# Designing a minibinder against an Actinomyces sensor histidine kinase

The surface our binder covers is a stretch of beta strands, with their adjoining loops, on a sensor histidine kinase from Actinomyces. It offers threonines and nonpolar side chains, flanked by charges of both signs. The binder is a helical protein of 78 residues. Nothing here comes from an assay: every structure and every effect on binding is a model's prediction.

Target sequence: MSDDVAAAGFDVVFRRVGQDAPSRLQATTLSRAAREMGANIVRHADRARPVTLTLTLGPDVIRLVSTNGIAEDAPRLPRSGTGIVGMRERLAAIEGTLTTLAEDGAWMVAATIPLDPPRPTPLERIP

Starting binder: MEEEIREEMRKIKRKARKRLKKKGVNEDIFNNFYLYALGLALEVKGDEEKAKLYVEEFKEVAEEMLGLPAEEVLKILQ

Here is the predicted structure of the unmutated complex.
Amino acid sequence: MSDDVAAAGFDVVFRRVGQDAPSRLQATTLSRAAREMGANIVRHADRARPVTLTLTLGPDVIRLVSTNGIAEDAPRLPRSGTGIVGMRERLAAIEGTLTTLAEDGAWMVAATIPLDPPRPTPLERIP
Amino acid sequence: MEEEIREEMRKIKRKARKRLKKKGVNEDIFNNFYLYALGLALEVKGDEEKAKLYVEEFKEVAEEMLGLPAEEVLKILQ
């Protein structure tokens, strides 16, 4: 994914957090999501703004998160795109979720796959 | 609950924009970082144990995107 985005002229910053291995199905699903995220960046992102990609391979969660700036001359239709719907469906099949946000000319996509089984959850504020 | 989180994040957004601008963070970078932070807040929904799963990720993203030490960023967001 980052190679295709970099080849299109974007300044891509990639960061990996953690070292746990995903299952084969999880890895395949994330790879497909990453390709779709990359295609959306190439089609819609502002090349003058950075792209950040973070892969988290923790013991309790796997996440792939990207952020980019939205190009002024390309209308954003992130929630209605067929690629977004397909990513959400593929993730749901493995109990994952896809979150998308757009605000102030920026776009964020996060694919989250919880790892078995979730622990009891206490409260915490996030500033 | 989701709307309450968004409203609280808007308050944080207004303060953080000014403080990070003083630290040299441009508006485009701030807008990207804010969306990352909002997405994490909506994922966690005030759940402390769930929030612990993302602390390392948050620190790495903050340092990478903002160019500031993670501890400084956390102080700015408070």
């Amino acid at each position: 994914m980052s190679d295709d985005v970099a080849a299109a002229g974007f300044d891509v910053v990639f960061r990996r957090v953690g070292q746990d291995a995903p299952s084969r199905l999880q890895a395949t699903t994330l790879s497909r999501a990453a390709r779709e995220m990359g295609a959306n960046i190439v089609r819609h992102a502002d090349r003058a703004r950075p792209v950040t990609l973070t892969l988290t391979l923790g013991p309790d969660v796997i996440r792939l998160v990207s952020t980019n700036g939205i190009a002024e001359d390309a209308p954003r239709l992130p929630r209605s795109g067929t690629g977004i719907v397909g990513m959400r469906e593929r993730l749901a099949a493995i109990e994952g979720t896809l979150t998308t946000l757009a605000e102030d000319g920026a776009w964020m996509v996060a694919a989250t796959i919880p790892l078995d089984p979730p622990r009891p959850t206490p409260l915490e504020r996030i500033p | 609950m989701e709307e309450e989180i968004r409203e609280e994040m808007r308050k944080i957004k207004r303060k953080a924009r000014k403080r990070l601008k003083k630290k040299g963070v441009n508006e485009d970078i701030f807008n990207n970082f804010y969306l990352y932070a909002l997405g994490l807040a909506l994922e966690v929904k005030g759940d402390e144990e769930k929030a612990k799963l993302y602390v390392e990720e948050f620190k790495e993203v903050a340092e990478e995107m903002l160019g500031l030490p993670a501890e400084e960023v956390l102080k700015i967001l408070q």

Each design mutates the incumbent, the best binder so far.

## 1. E48P and L53E

In the binder's third helix, Glu48 has no steady target contact, while Leu53 rests against target Asp60. The pair of mutations is predicted to be binding-neutral, so the starting binder remains the incumbent.

Pro48 also makes no steady contact. Glu53 still touches Asp60, now placing like charges together. The binder shifts, trading some contacts for others, which may offset any repulsion.

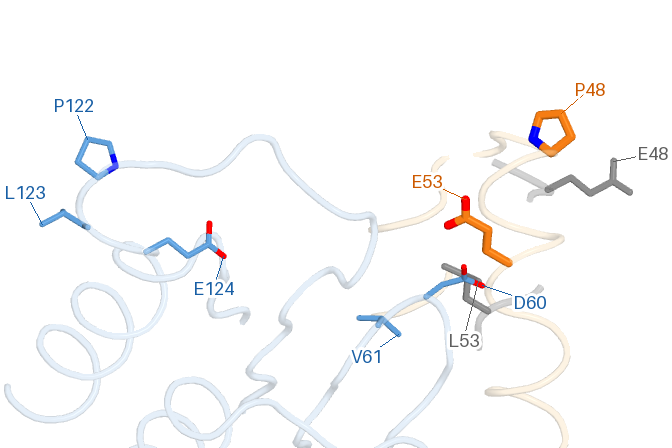
Binder mutations L53E and E48P with target Asp60 and Val61; in close-ups, old side chains are gray, new ones orange and target residues blue. The close-ups each come from a single predicted structure, whose polar contacts are dashed; the text counts only contacts that most of the models share.

## 2. Y54R and E60K

Also in helix 3, binder Tyr54 packs against target Val61 and Arg63. Binder Glu60 pairs with target Arg15 and touches Val17. The predicted binding verdict for these mutations: greatly improved. This design becomes the incumbent.

Arg54 forms a salt bridge with target Asp60, despite lying near Arg63. Lys60 keeps the Val17 contact but loses the Arg15 pairing. The binder repositions, bringing its Arg6 and Arg10 to target Glu103. Better charge matching is a plausible explanation, though neither mutation is tested alone.

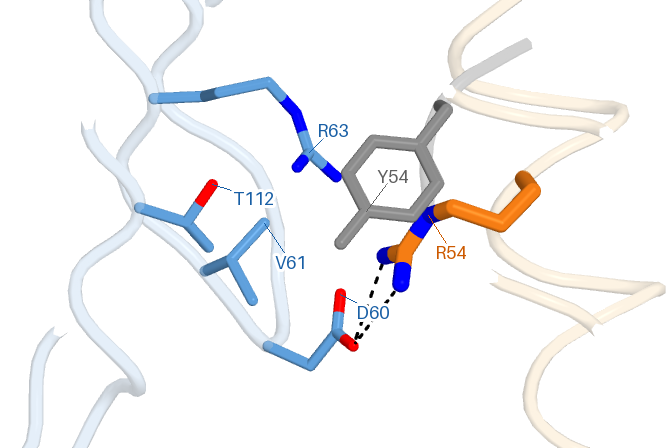
Binder Y54R with target Asp60, Val61 and Arg63.

## 3. I29L and V61I

Binder Ile29, in helix 2, sits against target Pro50; binder Val61, in helix 3, only grazes target Val17 and Thr56. Carrying both mutations, the binder is expected to attach less firmly, and the incumbent stays.

Ile61 reaches target Thr54, but Leu29 merely brushes Pro50, and binder Asn32 loses its hydrogen bond to the backbone of target Thr67. Even conservative changes of shape may unsettle neighboring contacts.

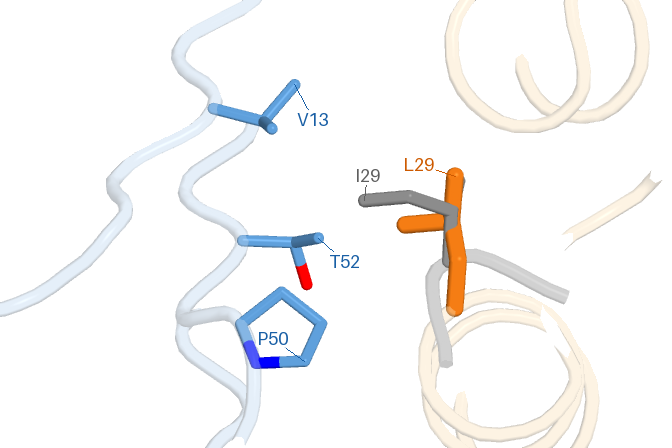
Binder I29L with target Val13, Pro50 and Thr52.

## 4. I29L and E57I

The mutation of binder Ile29, beside target Pro50, now accompanies one at Glu57 in helix 3, which touches target Thr56 and pairs with Arg63. Relative to the incumbent, this is predicted to be a poorer binder, and it is set aside.

Leu29 holds Pro50 this time. Ile57 contacts target Thr56 and Pro59 but cannot form a salt bridge. That loss, along with hydrogen bonds lost by binder Asn32 and Tyr36, probably outweighs the new packing.

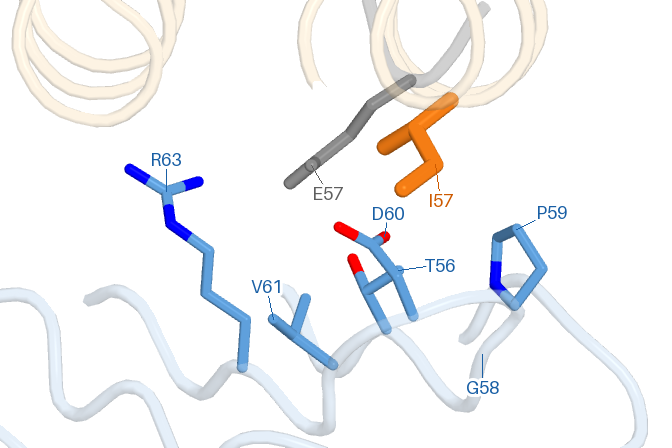
Binder E57I with target Thr56, Pro59 and Arg63.

## 5. D28E and E57M

Binder Asp28, in helix 2, lies against target Arg49 and Pro50, while binder Glu57 touches target Thr56 and pairs with Arg63. Mutating both loosens the predicted grip sharply. The incumbent stands.

Glu28 preserves the old contacts. Met57 keeps Thr56 but gives up the salt bridge, and binder Tyr36 again loses its hydrogen bond to Thr56. Both nonpolar replacements suggest that position 57 needs its acid, although each has a companion mutation.

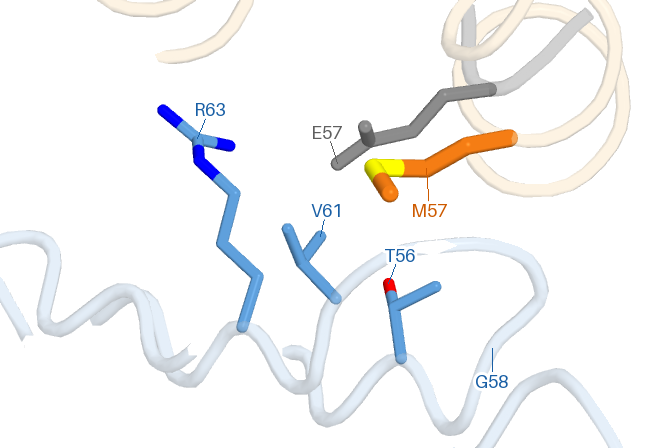
Binder E57M with target Thr56, Val61 and Arg63.

## 6. N32D and R54L

Binder Asn32, in helix 2, hydrogen-bonds to target Thr52 and the backbones of Pro50 and Thr67. Binder Arg54 pairs with target Asp60. Introducing these mutations is predicted to lower binding greatly, so neither is kept.

Asp32 retains Thr52 and gains a salt bridge with target Arg15, but the backbone bonds vanish, probably because aspartate lacks asparagine's hydrogen-bond donor. Leu54 exchanges its salt bridge for contact with target Val61. Either loss could matter.

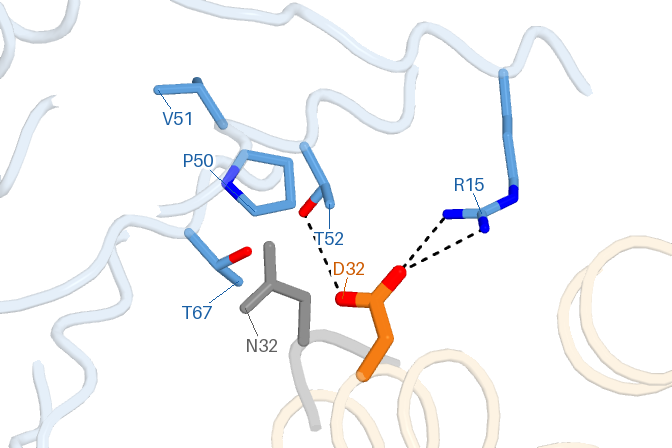
Binder N32D with target Arg15, Pro50, Thr52 and Thr67.

## 7. L38D and E43D

In helix 2, binder Leu38 contacts target Leu101, and binder Glu43 pairs with target Arg63. Together the mutations are binding-neutral in the prediction, and the incumbent is unchanged.

The shorter Asp43 still reaches Arg63. Asp38 leaves Leu101 and approaches the like charge of target Glu103, which loses its bridges to binder Arg6 and Arg10. Binder Leu35 picks up Leu101, perhaps compensating, but the contacts do not fully explain this tolerance.

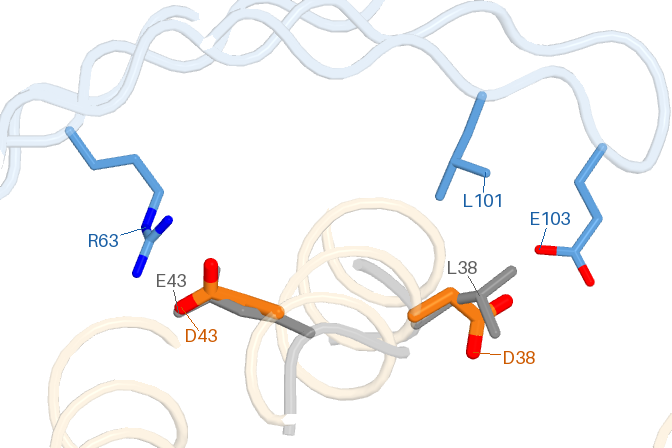
Binder L38D and E43D with target Arg63, Leu101 and Glu103.

## 8. G39N and E64A

Binder Gly39, in helix 2, hardly meets target Leu101. Binder Glu64, in helix 3, touches target Arg15 and Val17 and makes a backbone hydrogen bond with Arg15. The computed verdict on binding: improved. We carry both mutations forward.

Asn39 reaches target Met108, and binder Tyr34 gains a hydrogen bond to target Glu103. Ala64 keeps the backbone bond and the packing on Arg15. Filling the space beside glycine may help, as may alanine's preference for helices.

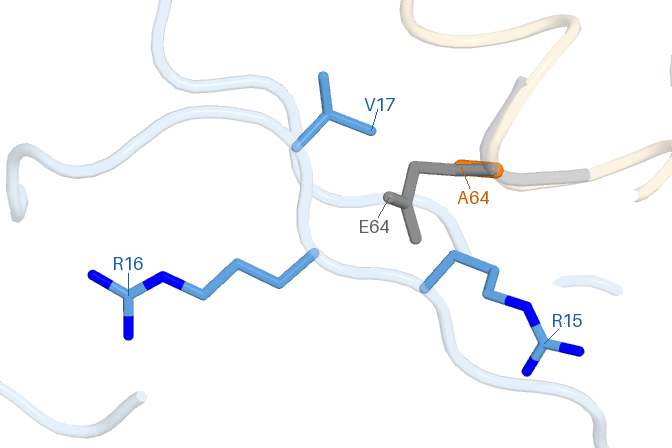
Binder E64A with target Arg15, Arg16 and Val17.

## 9. L40M and A64G

Binder Leu40, in helix 2, just brushes target Arg63, while binder Ala64 packs against and hydrogen-bonds to target Arg15. With these mutations, the binder should attach less firmly according to the model. We keep the incumbent.

Met40 finds no steady partner. Gly64 retains the backbone bond but has no side chain to pack against Arg15. Losing that methyl group, and making the helix more flexible, could account for the decline.

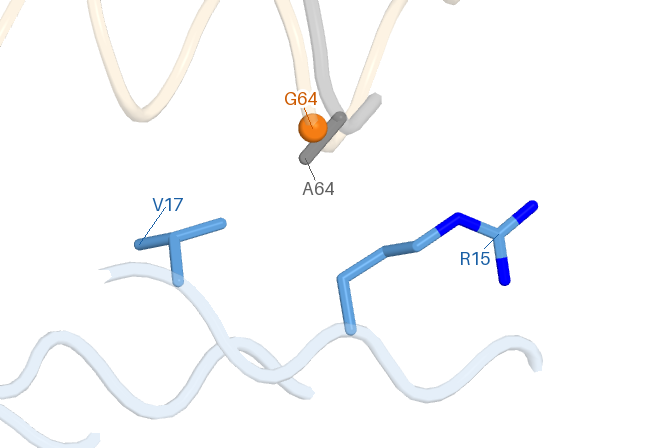
Binder A64G with target Arg15 and Val17.

## 10. N32F and L38F

Binder Asn32 hydrogen-bonds to target Pro50, Thr52 and Thr67, and binder Leu38 rests on target Leu101. The double mutant is predicted to bind more poorly than the incumbent and is dropped.

Phe38 keeps Leu101. Phe32 spreads over the same site as asparagine and onto target Asn68 and Ala106, but makes no hydrogen bonds. Broader contact apparently does not substitute for satisfying these polar groups.

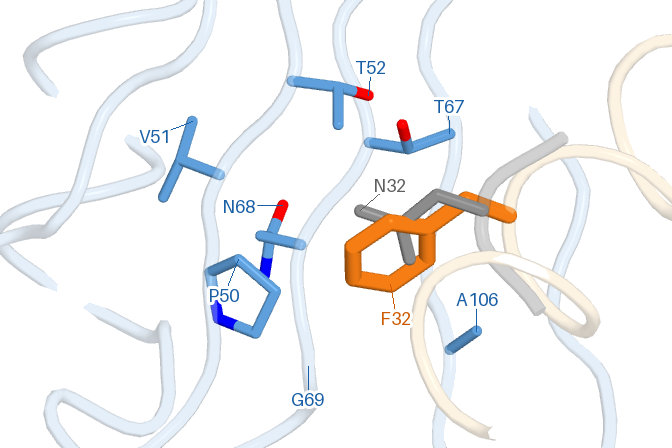
Binder N32F with target Pro50, Thr52, Thr67, Asn68 and Ala106.

## 11. L35E and L53G

Binder Leu35, in helix 2, nestles among target Thr67, Ala106, Trp107 and Met108. Binder Leu53 touches target Asp60. These mutations loosen the modelled grip severely, and the incumbent holds.

The model cannot place this binder with confidence, so no new contacts can be described. Burying a charge in a largely nonpolar patch is a likely cause, and glycine may also weaken helix 3.

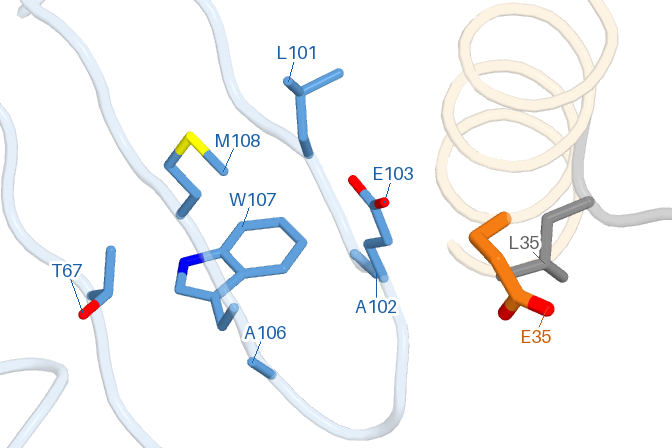
Binder L35E with target Thr67, Ala106, Trp107 and Met108.

## 12. M1N and A51L

Neither Met1, at the binder's amino terminus, nor Ala51, in its third helix, has a steady target contact. Introducing the two mutations raises predicted binding, making this the new incumbent.

Neither new residue makes steady contact either, and binder Tyr34 loses its hydrogen bond to target Glu103. The interface does not explain the gain; an effect on the binder's own fold is possible.

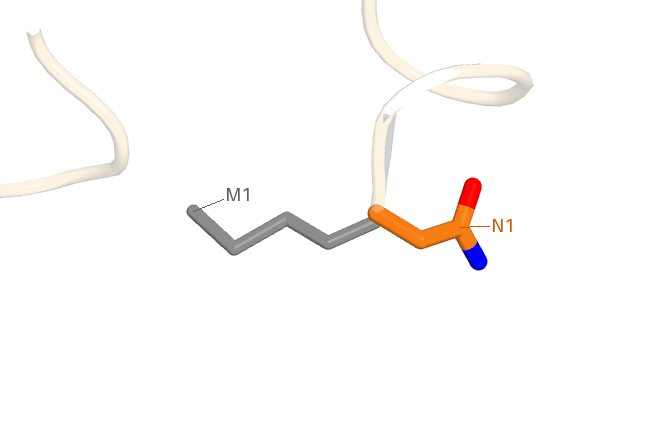
Binder M1N, with no target residue near enough to draw.

## 13. N32A and L35F

Binder Asn32 supplies hydrogen bonds to target Pro50, Thr52 and Thr67, while binder Leu35 contacts target Thr67, Glu103, Ala106, Trp107 and Met108. This pair of mutations is a large predicted loss for binding and is discarded.

Ala32 still touches both threonines but forms no hydrogen bonds. Phe35 extends to target Leu101 and Ala102 and leaves Trp107. The missing bonds are a likely cause, and the ring may also fit poorly.

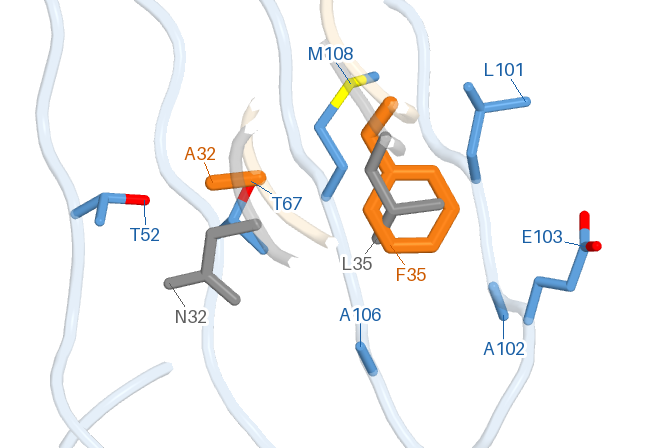
Binder L35F and N32A with target Thr52, Thr67, Leu101 and Met108.

## 14. E43F and V61I

Binder Glu43 pairs with target Arg63; binder Val61 lightly touches target Val17, Thr54 and Thr56. The predicted verdict on binding: worsened. The incumbent remains.

Phe43 only skims Arg63 and its neighbors. Ile61 packs against Thr54, and, as in design 3, binder Asn32 loses its bond to target Thr67. Aspartate is tolerated at position 43, so the lost charge is one suspect and the larger Ile61 another.

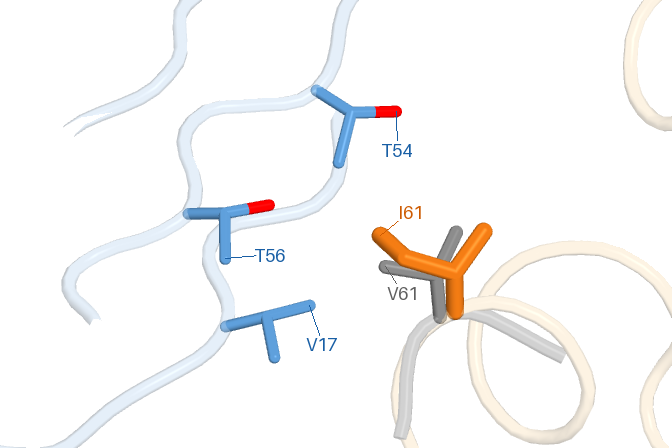
Binder V61I with target Val17, Thr54 and Thr56.

## 15. L35A and R54F

Binder Leu35 occupies the patch around target Ala106, Trp107 and Met108, and binder Arg54 bridges to target Asp60. Carrying these mutations, the binder is expected to attach far less firmly, so they are not retained.

Ala35 scarcely reaches the patch. Phe54 lies against target Val61 and Arg63, much as the original tyrosine does, with no salt bridge. An underfilled patch and a lost charge pair probably both contribute.

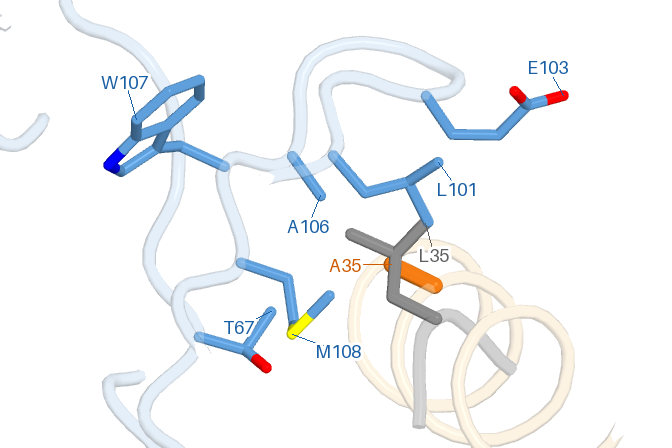
Binder L35A with target Thr67, Leu101, Ala106 and Met108.

## 16. L35I and L42M

In helix 2, binder Leu35 covers the patch around target Met108, and binder Leu42 contacts target Leu101. The mutant is predicted to bind about as well as the incumbent, which keeps its place.

Ile35 holds target Thr67, Glu103 and Met108, exchanging Ala106 and Trp107 for Leu101 and Ala102. Met42 still meets Leu101. Preserving approximate size and nonpolar character seems sufficient here.

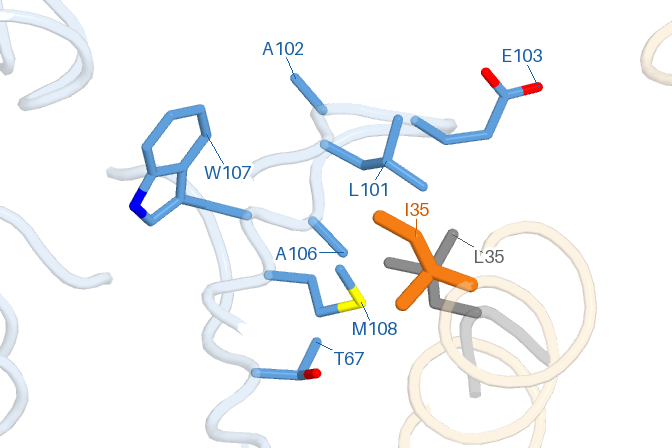
Binder L35I with target Thr67, Leu101, Ala102 and Met108.

## What this target wants from a binder

The best binder is design 12, which accumulates M1N, G39N, A51L, Y54R, E60K and E64A. Its interface is confidently modelled, and its predicted binding is far better than that of the starting binder.

Best binder: NEEEIREEMRKIKRKARKRLKKKGVNEDIFNNFYLYALNLALEVKGDEEKLKLRVEEFKKVAEAMLGLPAEEVLKILQ

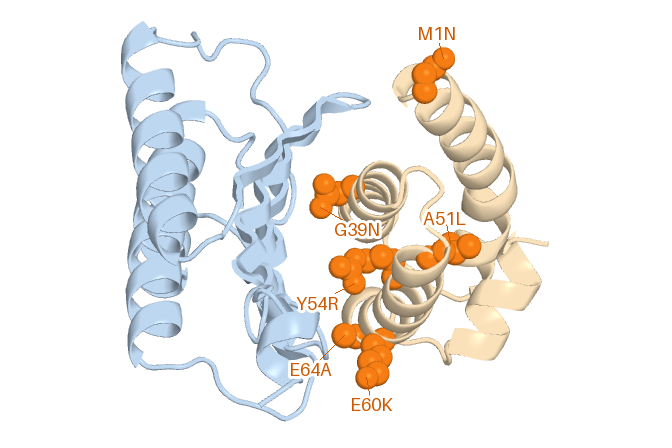
The final complex, with the target pale blue, the binder pale orange and side chains that differ from the start as orange spheres.

Because the mutations come in pairs, preferences at single positions remain inferences. In binder helix 2, the predictions favor asparagine at 32, hydrogen-bonding to target Pro50, Thr52 and Thr67, and leucine or isoleucine at 35, against target Met108. Binder Asn39 also contacts Met108 and, in the best design, hydrogen-bonds to target Thr99. Position 42 accepts leucine or methionine against target Leu101.

Around this core, the predictions favor complementary charges: binder Arg54 toward target Asp60, and acids at 43 and 57 toward target Arg63. Binder Lys60 and Ala64 belong to favored pairs, while binder Arg6, Arg10 and Lys13 meet target Glu103 and Asp104.

They argue against replacing Asn32, putting a charged, tiny or aromatic residue at 35, or trading the charges at 43, 54 and 57 for nonpolar contact. Leucine at 29, isoleucine at 61 and glycine at 64 also appear only in designs with weaker predicted binding.